# Reading a minibinder's interface with a DUF86 protein

The target is a bacterial DUF86 domain-containing protein: MKDDLTRLKHIRDAARQALEFVSNKERQDLNENKMLSLALVRLIEIMGEAAKHISESCQNKYSRIPWRQIMGMRNRLIHAYFDVDLDIIWKVVTQDLDSLLLEVELAIEDLKDQDT

The starting design is a 74-residue minibinder: SLRERFEELVEEFPDVDPEIAEDSLELLKAVEAAGNVANLSEEEEAKFFEAFGFEDPSDEDTEFQIAFLKLLFQ

Every complex here is a computed model, and every binding outcome is predicted from such models rather than measured.

The binder meets a mostly helical surface. Its helix 4 runs from target Thr6, Arg7 and His10 toward target Phe21 and Met35, while its helix 3 lies over target Lys34, Met35 and Leu38. Both helices reach target Arg42, and the binder loop before helix 3 rests on target Asn33 and Met35.

All mutations are in the binder. Each variant is built on and compared with the reference, the best design so far.

## The helices around target Arg42 and the neighboring loops

Problem: Binder Phe48, in helix 3, rests against target Met35, Leu38 and Ala39. What does the larger ring of F48W do?

Solution: Predicted affinity falls. Trp48 keeps target Leu38 but leaves Met35 and Ala39 for Arg42, which loses its hydrogen bond with binder Gln65. The indole seems too large to sit where the phenyl ring does.

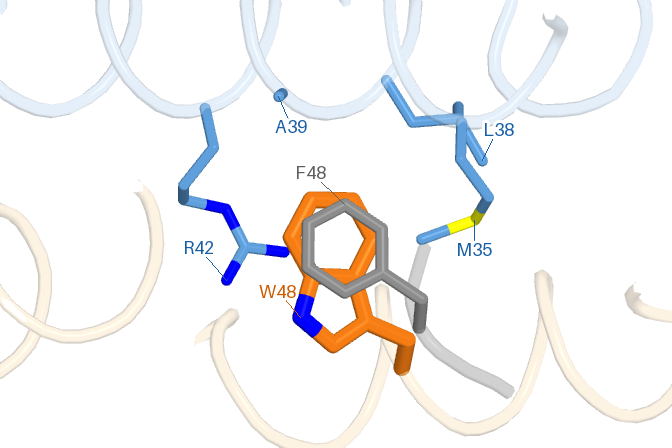
F48W beside target Met35, Leu38, Ala39 and Arg42, with the old side chain gray, the new one orange and target residues blue. Here and below, any dashes link polar atoms that lie close in one sampled model; the text follows the consensus of the predictions, so the two can differ.

Problem: In helix 4, binder Leu69 touches target Phe21, Arg42 and Leu43. How does L69V fare?

Solution: It ranks far worse. Val69 no longer reaches target Arg42, and binder Ile66 loses target Ala14. The shorter side chain probably leaves a gap, which a new salt bridge from binder Glu45 to target Lys34 does not offset.

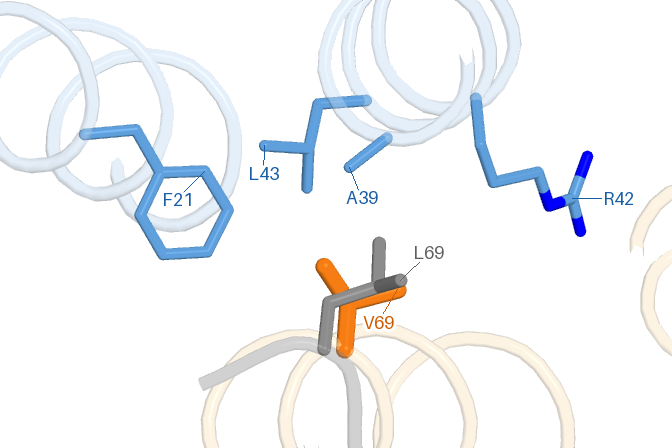
L69V with target Phe21, Ala39, Arg42 and Leu43.

Problem: A38N changes a loop residue lying against target Asn33, and E55L changes one with no steady target contact. What follows?

Solution: The pair is computed to be unfavorable. Asn38 gains a hydrogen bond to target Asn33 and Leu55 remains unengaged, so the contacts do not explain the loss.

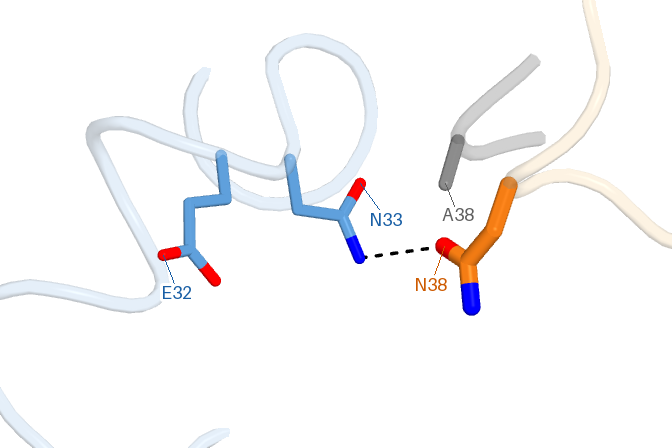
A38N near target Glu32 and Asn33.

Problem: Binder Thr62 touches target His10, while binder Leu69 sits among target Phe21, Arg42 and Leu43. Do T62V and L69Y help or hurt?

Solution: Together they are expected to hurt. Both positions keep their partners, while binder Ile66 gains target Asp13 and binder Ala46 loses target Phe82. Tyrosine may crowd the leucine site, though neither mutation is tested alone.

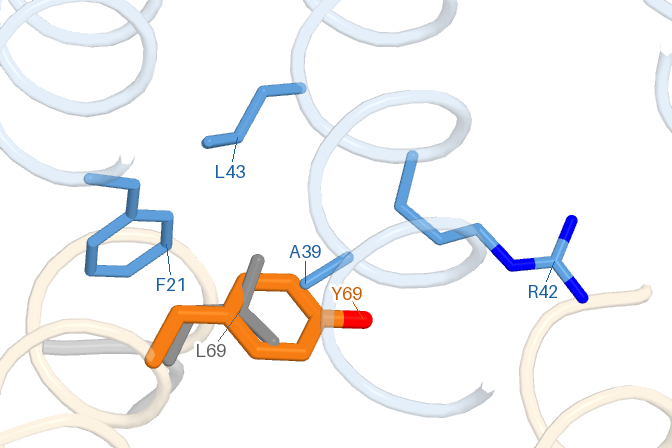
L69Y among target Phe21, Ala39, Arg42 and Leu43.

## Along helix 3 and across to helix 4

Problem: Binder Glu45 lies against target Lys34, Met35 and Phe82. What happens when E45M removes its charge?

Solution: The variant ranks worse. Met45 trades target Phe82 for Leu38, and binder Phe48 loses target Met35, Leu38 and Ala39. Methionine may compete with that ring, and it cannot complement the target lysine's charge.

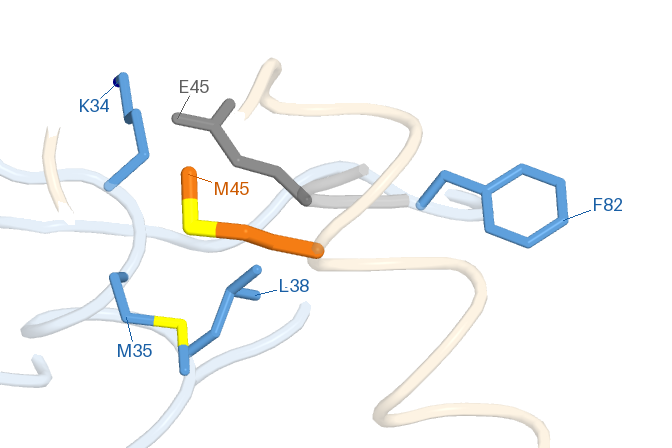
E45M with target Lys34, Met35, Leu38 and Phe82.

Problem: Binder Phe52 leans on target Arg42 and hydrogen-bonds to it through the backbone. What does F52R bring?

Solution: A fall in predicted affinity. Arg52 finds no lasting partner, and binder Gln65 loses its hydrogen bond to target Arg42. Repulsion between the arginines is a plausible contributor.

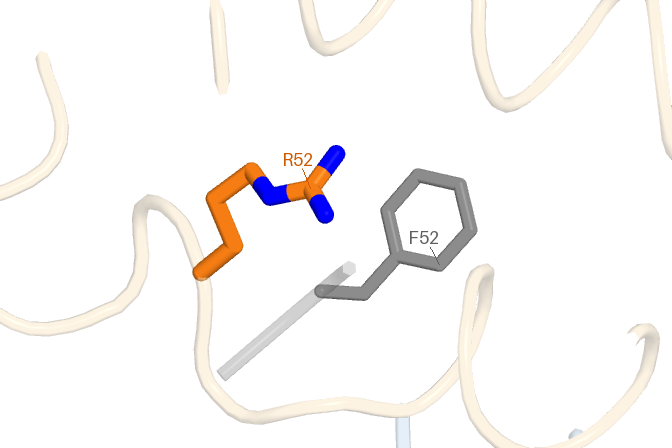
F52R, with the old binder laid onto the new pose and no target residue close enough to draw.

Problem: F52Q replaces that same ring beside target Arg42. D59S replaces an aspartate that touches target Thr6 and His10 and forms a salt bridge with Arg7. How do these neutral, polar replacements compare?

Solution: They rank worse. Gln52 still touches target Arg42 but lacks the backbone hydrogen bond, and Ser59 only grazes its neighbors, without a salt bridge. Either loss could matter.

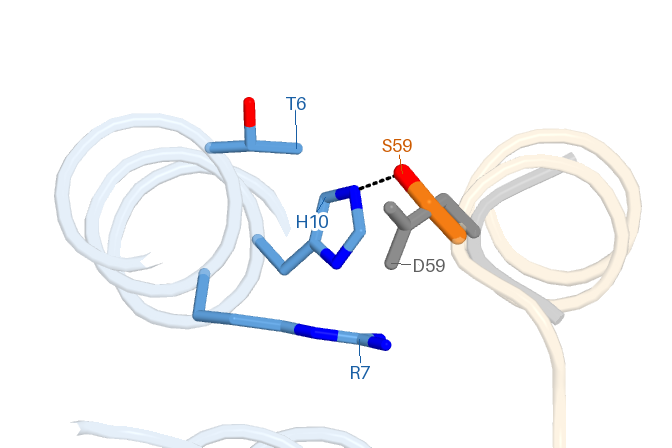
D59S beside target Thr6, Arg7 and His10.

Problem: F52Y adds a hydroxyl to the ring on target Arg42, and E55Q neutralizes a loop residue with no steady partner. What is the effect?

Solution: The combination is computed to be unfavorable. Tyr52 preserves both the packing and the backbone hydrogen bond, and Gln55 stays free. The contacts offer no clear cause.

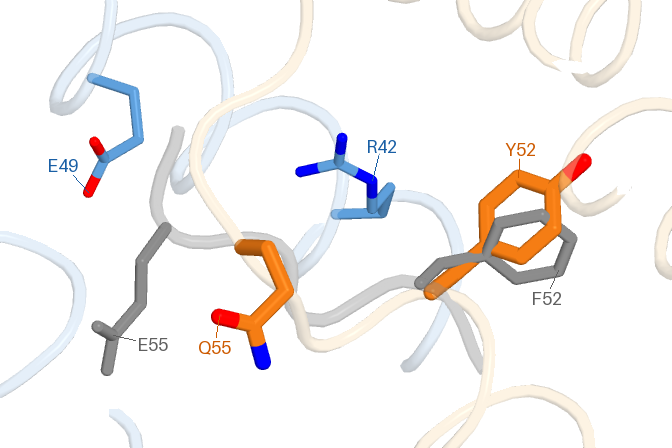
F52Y and E55Q with target Arg42 and Glu49.

Problem: Binder Ala46 touches target Phe82, and binder Ile66 fits against target Ala14 and Ile46. Where do A46G and I66Y lead?

Solution: Predicted affinity falls sharply. The binder cannot be placed reliably, so new contacts are unknown. Glycine might loosen helix 3, or tyrosine might overfill the space beneath helix 4.

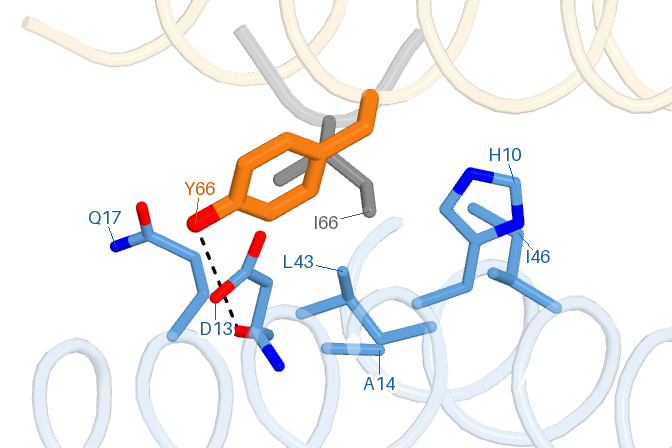
I66Y with nearby target residues including His10, Ala14 and Ile46.

## The target Met35 patch and its surroundings

Problem: The reference is still the starting design. Its Thr62 touches target His10, and its Phe73 covers target Phe21, Met35, Leu36 and Ala39. What comes of T62I with F73M?

Solution: Predicted affinity rises, and this becomes the reference. Ile62 reaches target Ile46 as well as His10, Met73 keeps the ring's partners, and binder Ala38 gains a backbone hydrogen bond with target Lys34, although helix 3 sheds some contacts. Added nonpolar surface at 62 or flexibility at 73 could be responsible.

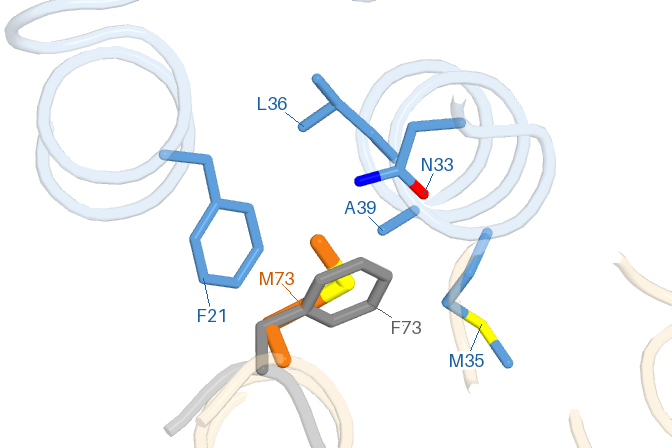
F73M with target Phe21, Asn33, Met35, Leu36 and Ala39.

Problem: Binder Asp23, in helix 2, makes no steady contact with the target. Does reversing its charge with D23K matter?

Solution: The mutation is computed to be favorable and joins the reference. Lys23 has no target partner either, so contacts cannot explain it. It may ease charge repulsion within this very acidic binder.

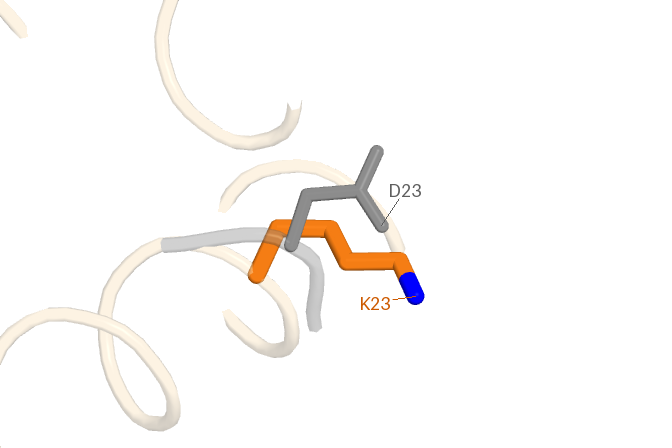
D23K, with no target residue near enough to show.

Problem: Binder Leu40 touches target Met35 from the loop, and binder Lys70 touches target Gln17 from helix 4. What do L40F and K70N change?

Solution: Predicted affinity is about the same, and the reference stands. Phe40 spreads over target Lys34, Met35 and Leu38, while Asn70 keeps target Gln17. Binder Ala38 loses its hold on target Asn33 and Lys34, so gains and losses may cancel.

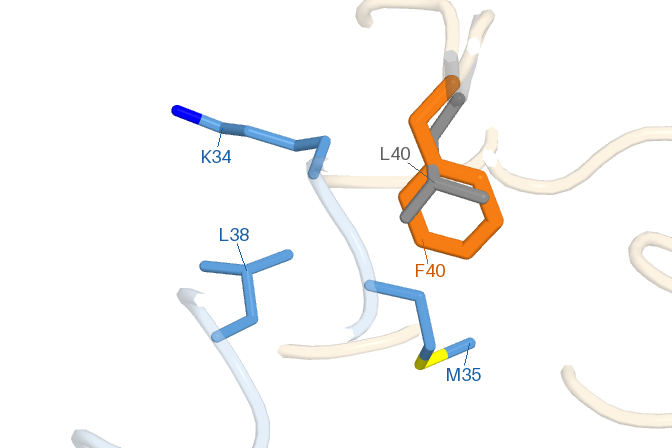
L40F against target Lys34, Met35 and Leu38.

Problem: In the current reference, binder Phe49 touches target Leu38, and binder Phe54, in a loop, has no steady partner. How does F49H with F54I rank?

Solution: It ranks better, and both mutations are carried forward. His49 only brushes target Leu38, Ile54 stays unengaged, and binder Leu72 now meets target Met35. The binder may settle slightly differently, but neither mutation can be credited alone.

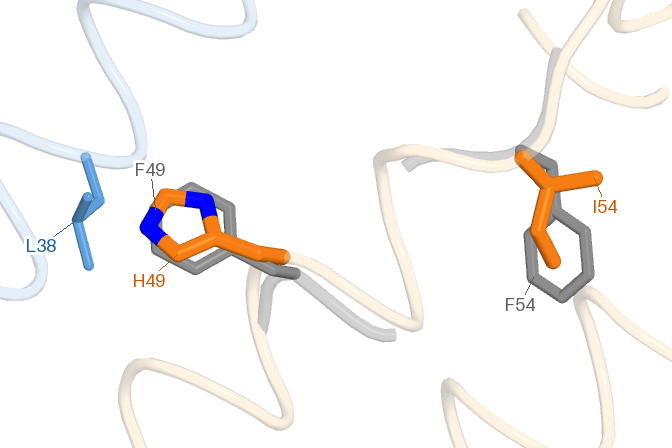
F49H and F54I with target Leu38.

Problem: Binder Glu45 now forms a salt bridge with target Lys34, and binder Gln65 hydrogen-bonds to target Arg42. What if E45M and Q65Y replace both?

Solution: The pair is expected to hurt badly. Met45 touches target Lys34 and Leu38, and Tyr65 touches target Arg42 and Ile46, but both polar links vanish. The pose shifts, and binder Ala38 and Leu40 lose contacts, suggesting that those links help position the binder.

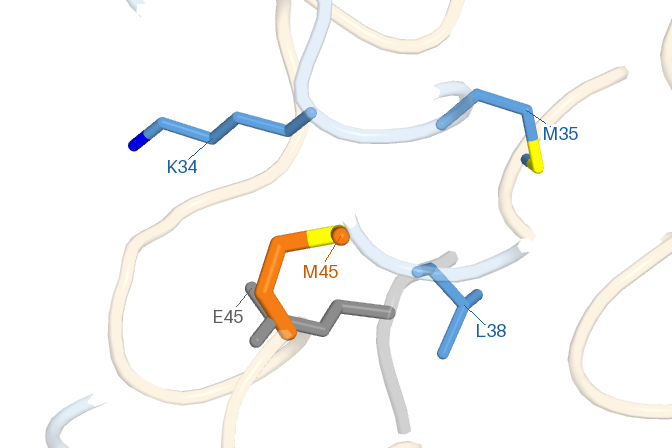
E45M beside target Lys34, Met35 and Leu38.

Problem: Binder Leu72, near the end of helix 4, rests on target Met35. What does L72M do?

Solution: It ranks about level, so the reference keeps leucine. Met72 touches the same target residue, and either nonpolar side chain appears adequate.

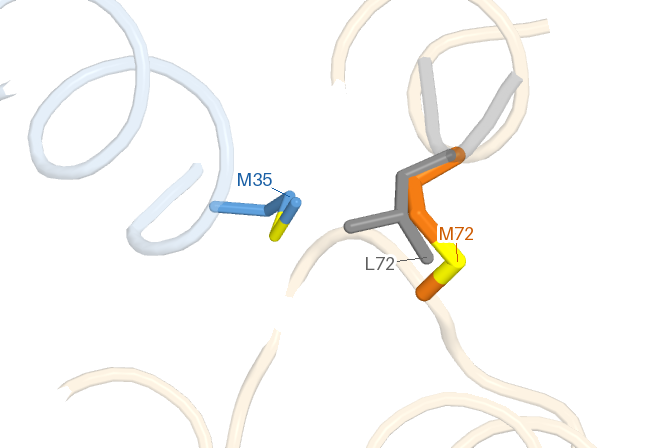
L72M next to target Met35.

## From target His10 across to Leu38

Problem: Binder Asp59 pairs with target Arg7, touches Thr6 and His10, and lies near the like-charged target Asp3. Binder Ile66 contacts target Ala14 and Ile46. How do D59S and I66W fare?

Solution: The variant ranks far worse. Ser59 gives up the salt bridge, and Trp66 lies on target Asp13 and Gln17 instead. Binder Ile62 loses target His10, and binder Leu69 loses target Phe21. As with I66Y, a bulky ring may not fit, though both variants carry a second mutation.

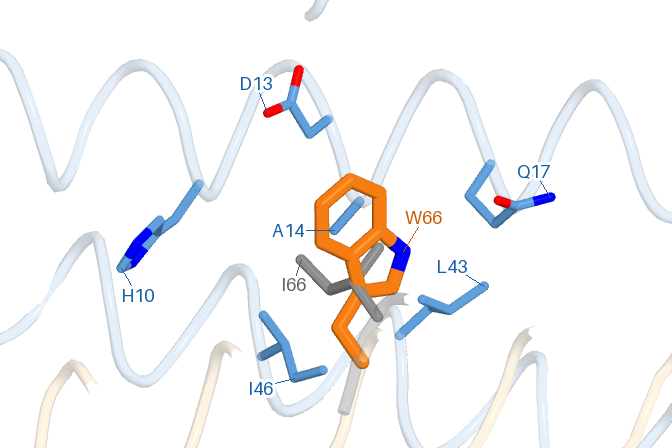
I66W with target residues including Asp13, Ala14, Gln17 and Ile46.

Problem: Binder Phe48 now sits on target Met35 and Leu38, while binder Pro57 skims target Arg42. What results from F48H with P57K?

Solution: Predicted affinity falls steeply. His48 leaves target Met35 and hydrogen-bonds to target Arg42, which loses its bond to binder Gln65. Lys57 has no steady partner. The echo of F48W points toward position 48, although removing proline may also loosen the loop.

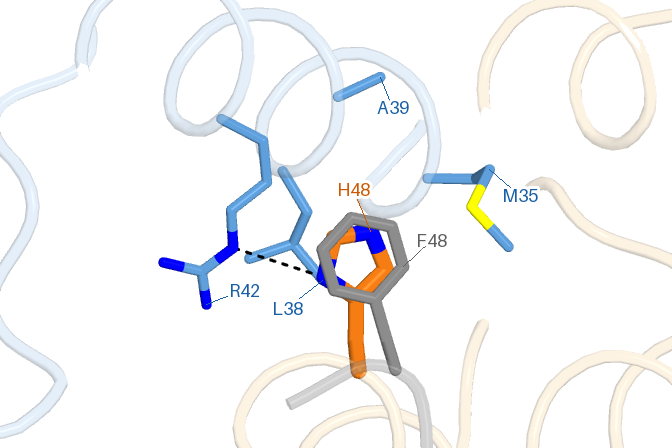
F48H with target Met35, Leu38, Ala39 and Arg42.

Problem: Binder Ala38 touches target Asn33 and bonds to the backbone of target Lys34 and Met35. Binder Leu69 contacts target Phe21, Ala39, Arg42 and Leu43. What about A38W with L69V?

Solution: This is computed to be unfavorable. Trp38 loses the bond to target Met35, and Val69 falls short of target Arg42 and Leu43. Given its earlier result alone, valine is the likelier cause.

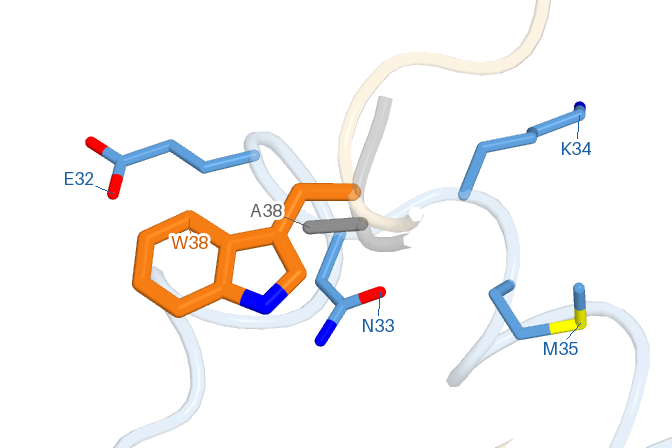
A38W beside target Glu32, Asn33, Lys34 and Met35.

Problem: Binder Leu69 has target Arg42 on hand as well as the nonpolar Phe21, Ala39 and Leu43. How does the acid of L69E suit this mixed setting?

Solution: It is expected to hurt greatly. Glu69 forms a salt bridge with target Arg42 but leaves target Phe21, and binder Ala38 and Leu40 lose contacts. Burying a carboxylate probably costs more than the ion pair returns.

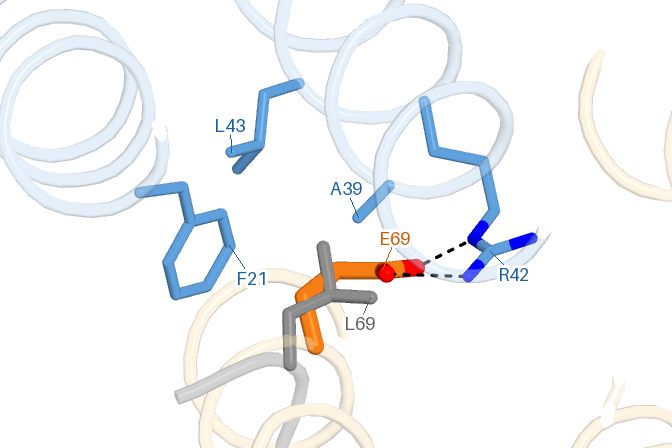
L69E among target Phe21, Ala39, Arg42 and Leu43.

## The whole interface

The best design carries D23K, F49H, F54I, T62I and F73M. It ranks far better than the start, and its interface is predicted with confidence.

Its sequence is: SLRERFEELVEEFPDVDPEIAEKSLELLKAVEAAGNVANLSEEEEAKFHEAFGIEDPSDEDIEFQIAFLKLLMQ

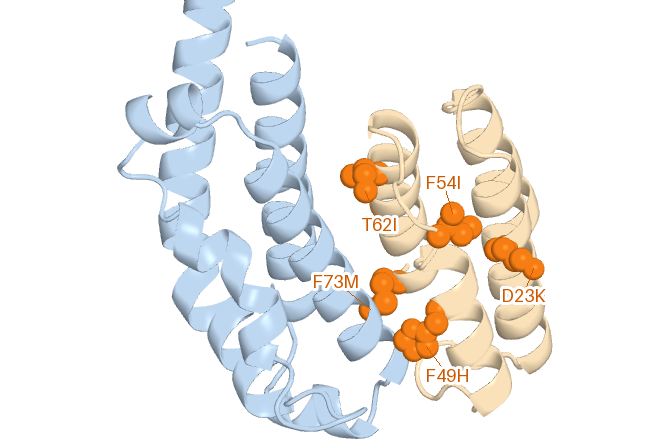
The final complex, with the target pale blue, the binder pale orange and side chains that differ from the start as orange spheres.

The predictions favor a closely fitted nonpolar face on binder helix 4: Ile62 and Ile66 against target Ile46, Leu69 between target Phe21 and Leu43, and Met73 near target Met35 and Leu36. Evidence is firmest for Leu69, since Ile62 and Met73 arrive together. Position 72 accepts leucine or methionine. On binder helix 3, the predictions favor Phe48 over target Met35 and Leu38, and Phe52 against target Arg42.

They also favor keeping the surrounding polar links: binder Glu45 to target Lys34, binder Asp59 to target Arg7, binder Gln65 to target Arg42, and the backbone of binder Ala38 to target Lys34 and Met35. Outside the main contacts, binder Lys23 is preferred, as is His49 together with Ile54.

The modeled outcomes argue against shortening or charging binder position 69 and against replacing the phenylalanines at 48 and 52. With less certainty, because those mutations come in pairs, they argue against large rings at 65, 66 and 69. A new hydrogen bond or salt bridge to target Arg42 is not predicted to pay when it comes at the expense of nonpolar packing.